Substitutions in a nanobody against an alphaproteobacterial toxin

The target was a toxin from Alphaproteobacteria: MASSKPKPYRLRPCALDDLEAIWLYTAKQWSVDQADIYIRQLTAGLDLLAEQPEIARERPELNPPVRVYPVGSHVIIYQIETDHIDIIRLRHGREDWANDPTYG

The starting nanobody, numbered sequentially along its chain, was: QVQLVESGGGLVQPGGSLRLSCAASGFDFSESFLNWYRQVPGQGLEWVTSIRSSGNTSYADSVKGRFTVSRDNPKSTVSLQMNSLKPEDTGVYYCMAFSFLGGYHRHWGQGTQVTVSS

Folding the sequences together gives this model.
Amino acid sequence: MASSKPKPYRLRPCALDDLEAIWLYTAKQWSVDQADIYIRQLTAGLDLLAEQPEIARERPELNPPVRVYPVGSHVIIYQIETDHIDIIRLRHGREDWANDPTYG
Amino acid sequence: QVQLVESGGGLVQPGGSLRLSCAASGFDFSESFLNWYRQVPGQGLEWVTSIRSSGNTSYADSVKGRFTVSRDNPKSTVSLQMNSLKPEDTGVYYCMAFSFLGGYHRHWGQGTQVTVSS
Repeated sequence: MASSKPKPYRLRPCALDDLEAIWLYTAKQWSVDQADIYIRQLTAGLDLLAEQPEIARERPELNPPVRVYPVGSHVIIYQIETDHIDIIRLRHGREDWANDPTYG
Repeated sequence: QVQLVESGGGLVQPGGSLRLSCAASGFDFSESFLNWYRQVPGQGLEWVTSIRSSGNTSYADSVKGRFTVSRDNPKSTVSLQMNSLKPEDTGVYYCMAFSFLGGYHRHWGQGTQVTVSS
């Protein structure tokens, strides 16, 4: 089976901003506690991608080709690099992210 | 050890101004999401304002136009300029920080009292 170590993930600036926006929106709509719960769900998804980067297939039909992993109401858009998992965006699942997955 | 220490609270008359400051240590401040919350006695915490790692700001409707949040990354401080203060702004003001680098970490300060009274 895979013998390589799990890779760390790195958030692009836009992905970091996505997480901050998601937390703030959730906290304003519901509560700080609900925002924390949801963010922990998202970051658990990021941790899983670091451990199993190939859990989502690369989508060659997208431009650029990226991997897409759904968590909660969002999708994590990422690529596997030589030494890390590159987290490009966290987009809402109802967005038209397939048309421009890395926009931002 | 992570610390957030608020200062600048006090007693002020309606229409006055105060500047709150929050000094941070023990984490990577430049990549942190900074927030101000306040607590009115007998009520829950109310979000006041946020300043993101990008520098983008957001404000509760009740404070827009009167409050300004800012950050000084080299000094690891976030500040809240409060103008045109009203009695309903009275409360304990808390600084909150978190980041997503190396996992999710959230930290609260101990608070500073703001009292707006004639």

Every structure and every change in binding came from prediction, not measurement.

The first design made S50F/F98Y in the nanobody, and computed binding went down. Originally, S50 grazed the toxin's L24 and F98 lay against the toxin's W23. Both replacements were larger, but the variant could not be placed reliably on the target, so no contacts were available to explain the loss. The starting design was kept.

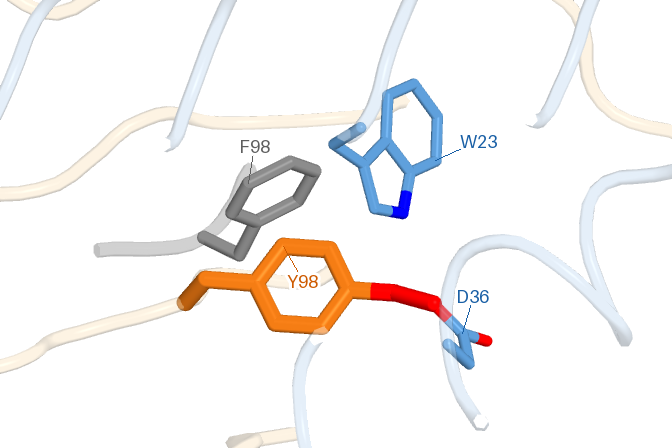
F98Y is shown near the toxin's W23 and D36, with the old side chain in gray, the new one in orange and target residues in blue. Here and below, any dashes link polar atoms that lie close in one sampled model; some don't hold up in repeat predictions, and the text doesn't count them.

R52E/R106W was predicted to be damaging. The arginines had formed salt bridges, R52 with the toxin's D17 and R106 with its D36. The new complex was too uncertain to interpret, though removing positive charge and adding negative charge plausibly suited this acidic surface poorly.

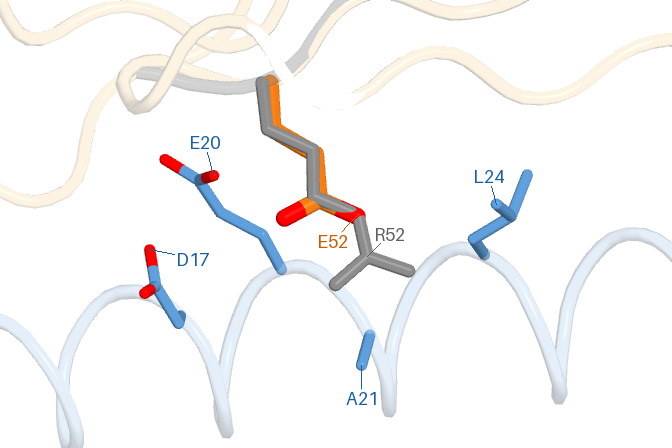
R52E is shown with the toxin's D17, E20, A21 and L24.

With F98V/Y104F, both in CDR3, computed binding went up sharply. The smaller V98 still touched the toxin's W23. F104 gave up the tyrosine's hydrogen bond to the toxin's D36, but stayed against D36, I39 and R40 and now reached W23 too. Less bulk at 98 may have let the ring at 104 settle against the tryptophan, although neither substitution was tested alone. This became the best design so far.

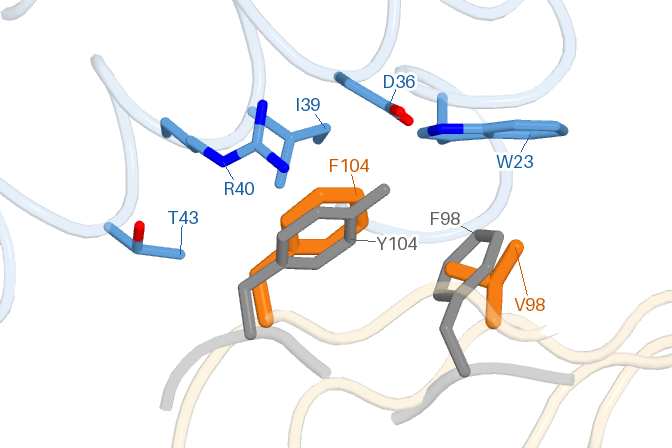
Y104F and F98V are shown with the toxin's W23, D36, I39 and R40.

Adding F100Y/F104R to that design sent computed binding far down. Y100 preserved the phenylalanine's contacts with the toxin's L16, L19, E20 and I39 and added a hydrogen bond to the L19 backbone. R104, however, made no lasting contact where F104 had been well packed. Losing that ring was a likely cost, though the tyrosine may have contributed. Neither substitution was kept.

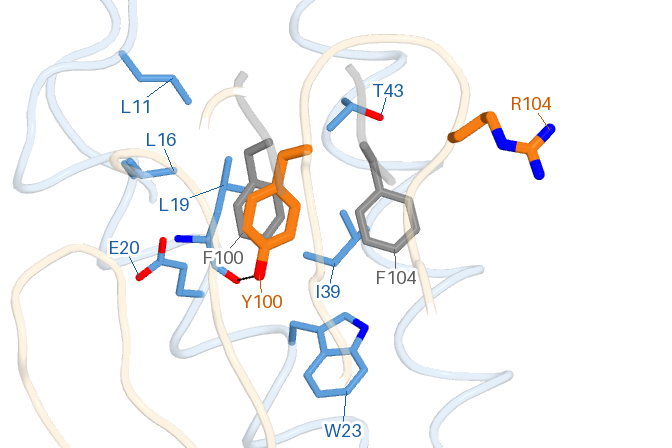
F100Y and F104R are shown with the toxin's L16, L19, W23 and I39.

E31S/F33M, in CDR1, was predicted to be advantageous. M33 covered the same toxin residues as the phenylalanine, E20, W23 and L24, while position 31 still only brushed L16 and E20. The nanobody's L101 gained contact with the toxin's L11. A flexible methionine may have fitted better, or removing a negative charge near E20 may have eased repulsion. Both substitutions were carried forward.

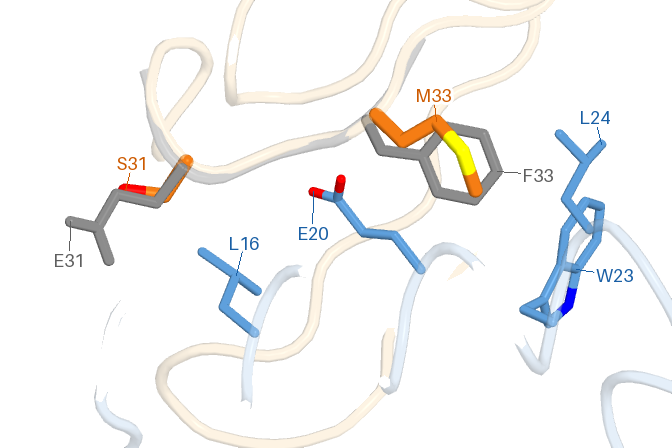
F33M and E31S are shown with the toxin's L16, E20, W23 and L24.

The next design, S31W/R52I/S53R/M96W, lowered computed binding greatly. W31 reached the toxin's L16, and R53 formed a salt bridge with its D17. However, I52 lost the arginine's salt bridges to the toxin's D17 and E20, and position 96 moved from the toxin's W23 to V32. The new contacts apparently did not make up for the disruption, and the design was dropped.

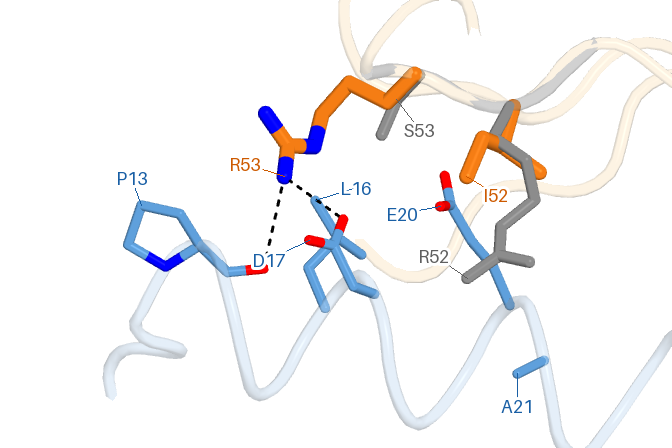
S53R and R52I are shown with the toxin's P13, L16, D17 and E20.

S31W/S50L/S54Y/F100V was predicted to be severely damaging. W31 and Y54 both lay against the toxin's L16, and L50 remained on its L24. V100 kept the toxin's L16 and L19 but no longer reached E20 or I39, and the nanobody's F104 lost the toxin's R40. Valine was probably too short to replace the ring, although the four effects could not be separated.

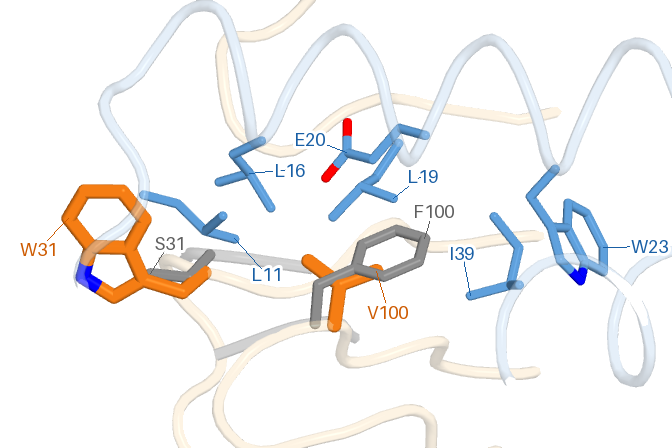
F100V and S31W are shown with the toxin's L16, L19, E20 and I39.

After D28T/R52K/S58E/S99W, computed binding went up. Where S58 had only grazed the toxin's L24, E58 rested against it and formed a salt bridge with the toxin's K28. K52 kept the bridge to the toxin's D17 but lost the one to E20. Positions 28 and 99 of the nanobody made no steady contact before or after. The new charge pair was the most visible gain, though not a proven cause. All four substitutions entered the best design so far.

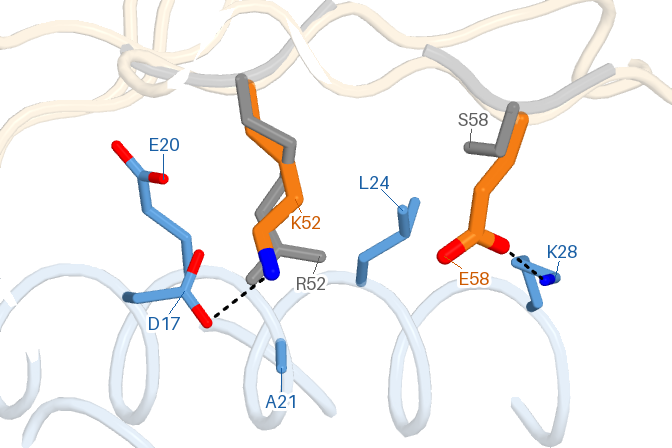
R52K and S58E are shown with the toxin's D17, E20, L24 and K28.

S32T/F100D brought a steep fall in computed binding. Position 32 still only skimmed the toxin's E20, whereas D100 lost the ring's hold on the toxin's L16, L19, E20 and I39. A short, charged side chain is costly to bury among aliphatic residues, especially beside a glutamate, which probably explained much of the fall.

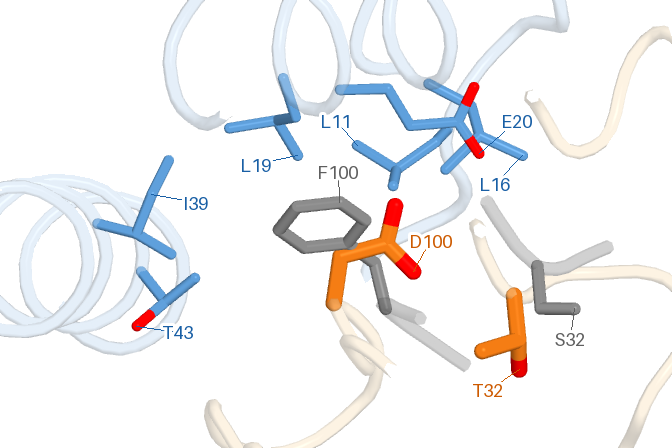
F100D and S32T are shown with the toxin's L16, L19, E20 and I39.

The combination S32D/N35Y/M96L/F100I was predicted to be highly damaging. Y35 pressed against the toxin's W23 and L24, but the nanobody's M33 lost both, suggesting that the tyrosine displaced its neighbor. L96 stayed on W23, and D32 made no steady contact. Like valine, I100 reached only the toxin's L16 and L19, so hydrophobicity alone seemed insufficient there.

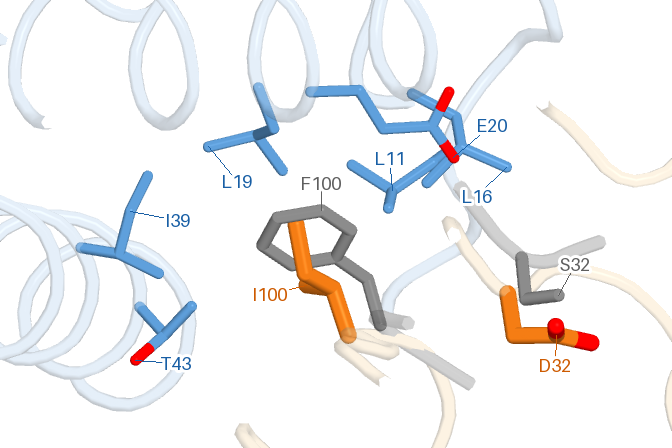
F100I and S32D are shown with the toxin's L16, L19, E20 and I39.

K52S/V98L/H105Y/R106K left computed binding about the same. L98 still met the toxin's W23, K106 preserved the salt bridge to its D36, and position 105 remained out of steady contact. S52 lost the bridge to the toxin's D17, but the nanobody's S54 gained a hydrogen bond to that residue, perhaps compensating. With no clear gain, the substitutions were not carried forward.

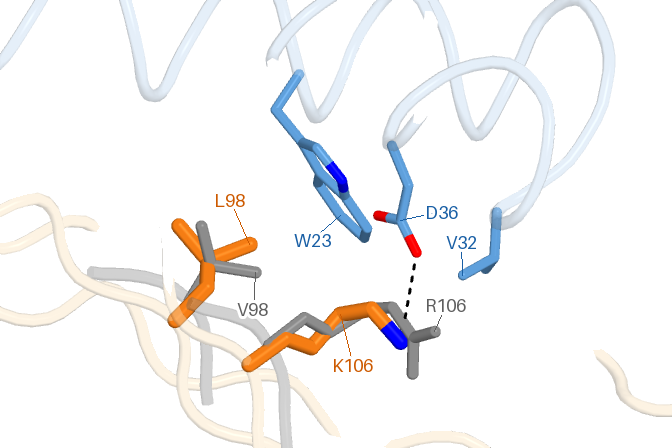
R106K and V98L are shown with the toxin's W23, V32 and D36.

With S53T/E58T/V98P/F104G, computed binding went down sharply. T53 kept its hydrogen bonding to the toxin's E20, and P98 still touched W23. T58 lost the salt bridge to the toxin's K28, however, and G104 offered only a backbone hydrogen bond to the toxin's R40 in place of broad aromatic packing. These losses were likely causes, and proline and glycine may also have altered the shape of CDR3.

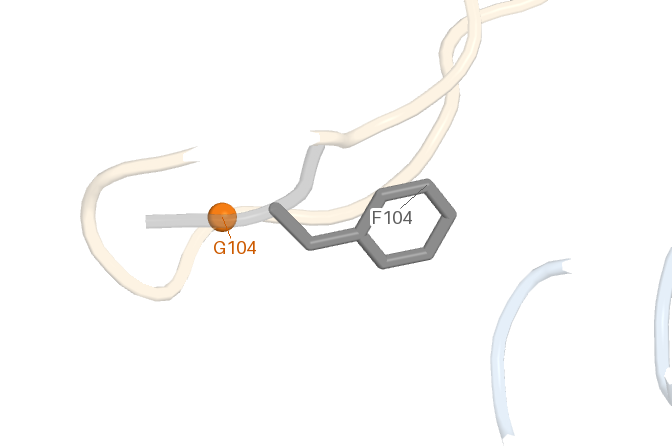
F104G is shown with the old binder laid onto the new pose.

S31T/N35F was predicted to be damaging. Both side chains made closer contact than before, T31 with the toxin's L16 and F35 with its W23 and L24. Meanwhile, the nanobody's W47 and S50 came away from L24, and its Y37 from the toxin's V32. As with tyrosine, a ring at 35 seemed to gain contacts at its neighbors' expense.

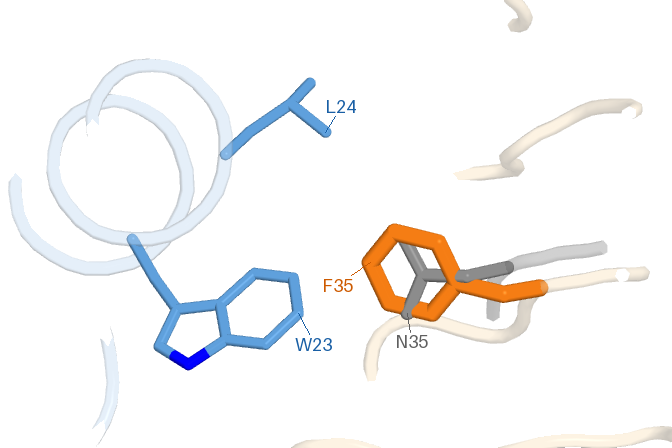
N35F is shown with the toxin's W23 and L24.

The design carrying S32Y/M33H/S54N/F104Q showed a large drop in computed binding. It put more polar residues in place of M33 and F104, both of which had lain against the toxin's W23. Weaker hydrophobic packing was a reasonable guess, but no dependable model of the complex emerged to support it.

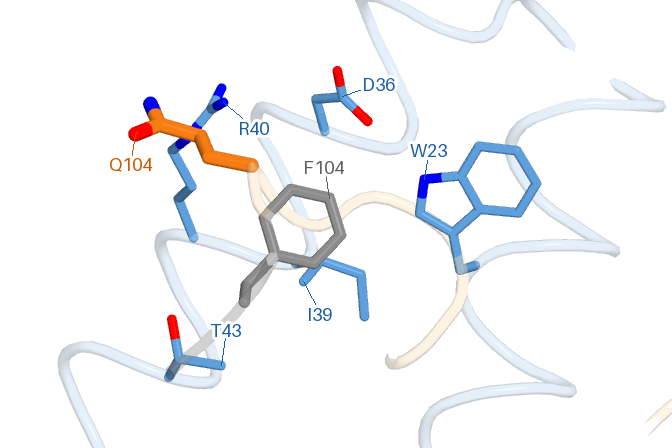
F104Q is shown with the variant laid onto the earlier design's pose, near the toxin's W23, D36, I39 and R40.

M33I/S50V was predicted to be strongly damaging. I33 kept the toxin's E20 and W23 but lost L24, while V50 stayed on L24. Nearby, the nanobody's W47 also lost L24, and its K52 parted from the toxin's D17 and E20. Both new residues branch close to the backbone, which may have crowded a region that accommodated a flexible methionine and a small serine.

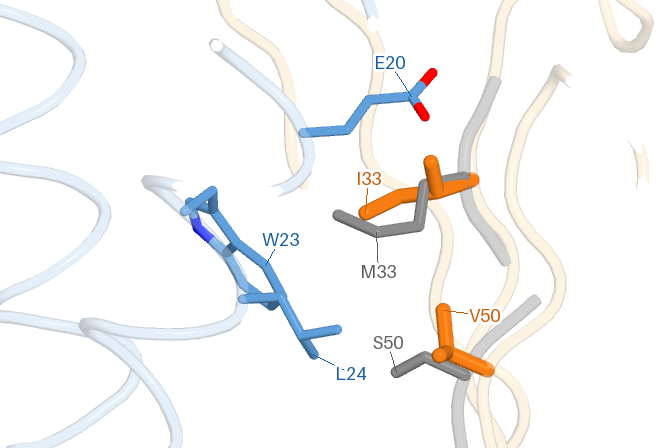
M33I and S50V are shown with the toxin's E20, W23 and L24.

K52S/E58D was predicted to be tolerated, with little change either way. The shorter D58 no longer rested on the toxin's L24 but retained the salt bridge to its K28. As before, S52 gave up the bridge to the toxin's D17 and the nanobody's S54 supplied a hydrogen bond instead. A positive charge at 52 thus appeared dispensable. The best design so far stayed as it was.

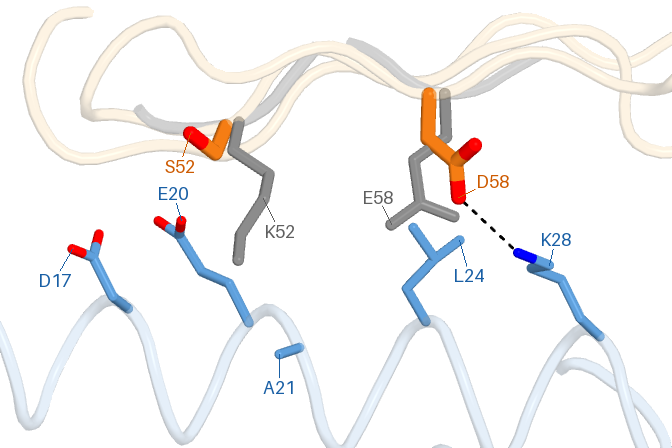
E58D and K52S are shown with the toxin's D17, E20, L24 and K28.

After S50F/F100Y, computed binding went far down. F50 occupied the toxin's L24 while the nanobody's W47 and E58 lost it, suggesting crowding. Y100 again kept the ring's contacts and hydrogen bonded to the backbone of the toxin's L19. That bond may not have repaid the cost of burying a hydroxyl, but tyrosine was never tested alone.

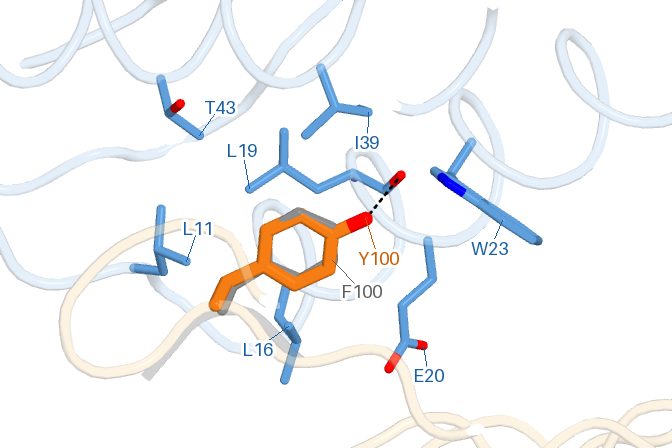
F100Y is shown with the toxin's L16, L19, E20 and I39.

S32K/G103R was predicted to be very damaging. Position 32 still only grazed the toxin's E20, and 103 had no steady contact in either form, so the direct contacts did not explain the result. Elsewhere, contacts were both gained and lost. Glycine may have allowed a CDR3 backbone shape that arginine could not easily adopt.

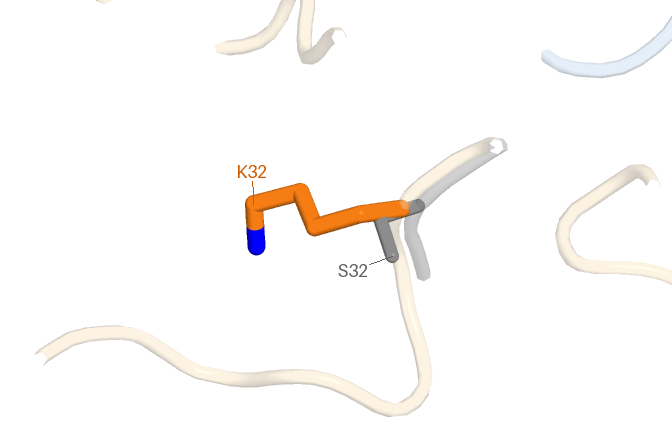
The nanobody's S32K substitution is shown in close-up.

With M33F/F104E, computed binding went down. F33 touched the same toxin residues as methionine had. E104 formed a salt bridge with the toxin's R40 and a hydrogen bond with its W23, but also sat close to the toxin's negatively charged D36. Repulsion and the loss of the ring may have outweighed the new polar bonds, and the reversal at 33 may have added to the cost.

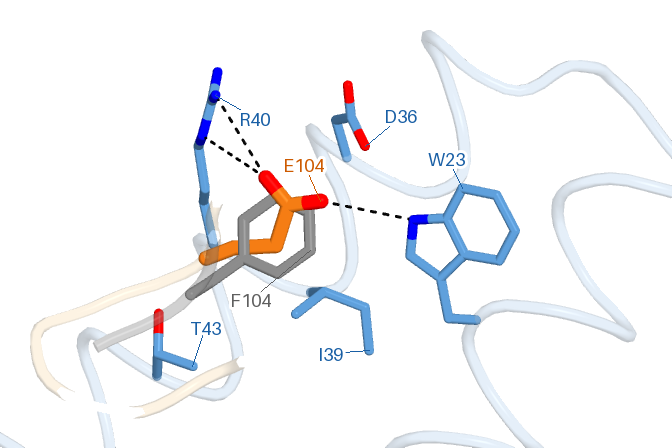
F104E is shown with the toxin's W23, D36, I39 and R40.

The best design overall carried D28T/E31S/F33M/R52K/S58E/F98V/S99W/Y104F. Its computed binding was far above that of the starting nanobody, and its interface was predicted with confidence.

Its sequence was: QVQLVESGGGLVQPGGSLRLSCAASGFTFSSSMLNWYRQVPGQGLEWVTSIKSSGNTEYADSVKGRFTVSRDNPKSTVSLQMNSLKPEDTGVYYCMAVWFLGGFHRHWGQGTQVTVSS

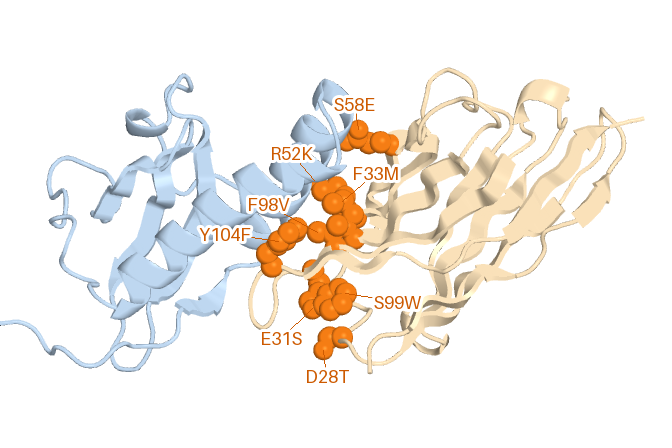
The final complex is shown with the toxin in pale blue, the nanobody in pale orange and the side chains that differ from the start as orange spheres.

The predictions favored a binder that covered the hydrophobic face of the toxin's helices with two phenylalanines, F100 over the toxin's L16, L19 and I39, and F104 over its W23, D36, I39 and R40. Around the toxin's W23 they favored nonaromatic, hydrophobic side chains on the binder: methionine at 33 and 96, and valine or leucine at 98. Polar partners completed the site, with the binder's S53 hydrogen bonding to the toxin's E20, an acidic residue at 58 facing K28 and a basic one at 106 facing D36. Near the toxin's D17, either lysine or serine served at binder position 52.

The predictions disfavored replacing either phenylalanine, even where the replacement added a hydrogen bond or salt bridge. They also went against designs that enlarged binder positions 32, 35 or 50, or that put arginine in place of G103. Because every design changed several residues together, these preferences remained inferences, but they suggested preserving the aromatic core, matching the charges around it and avoiding bulk that displaces a well-placed neighbor.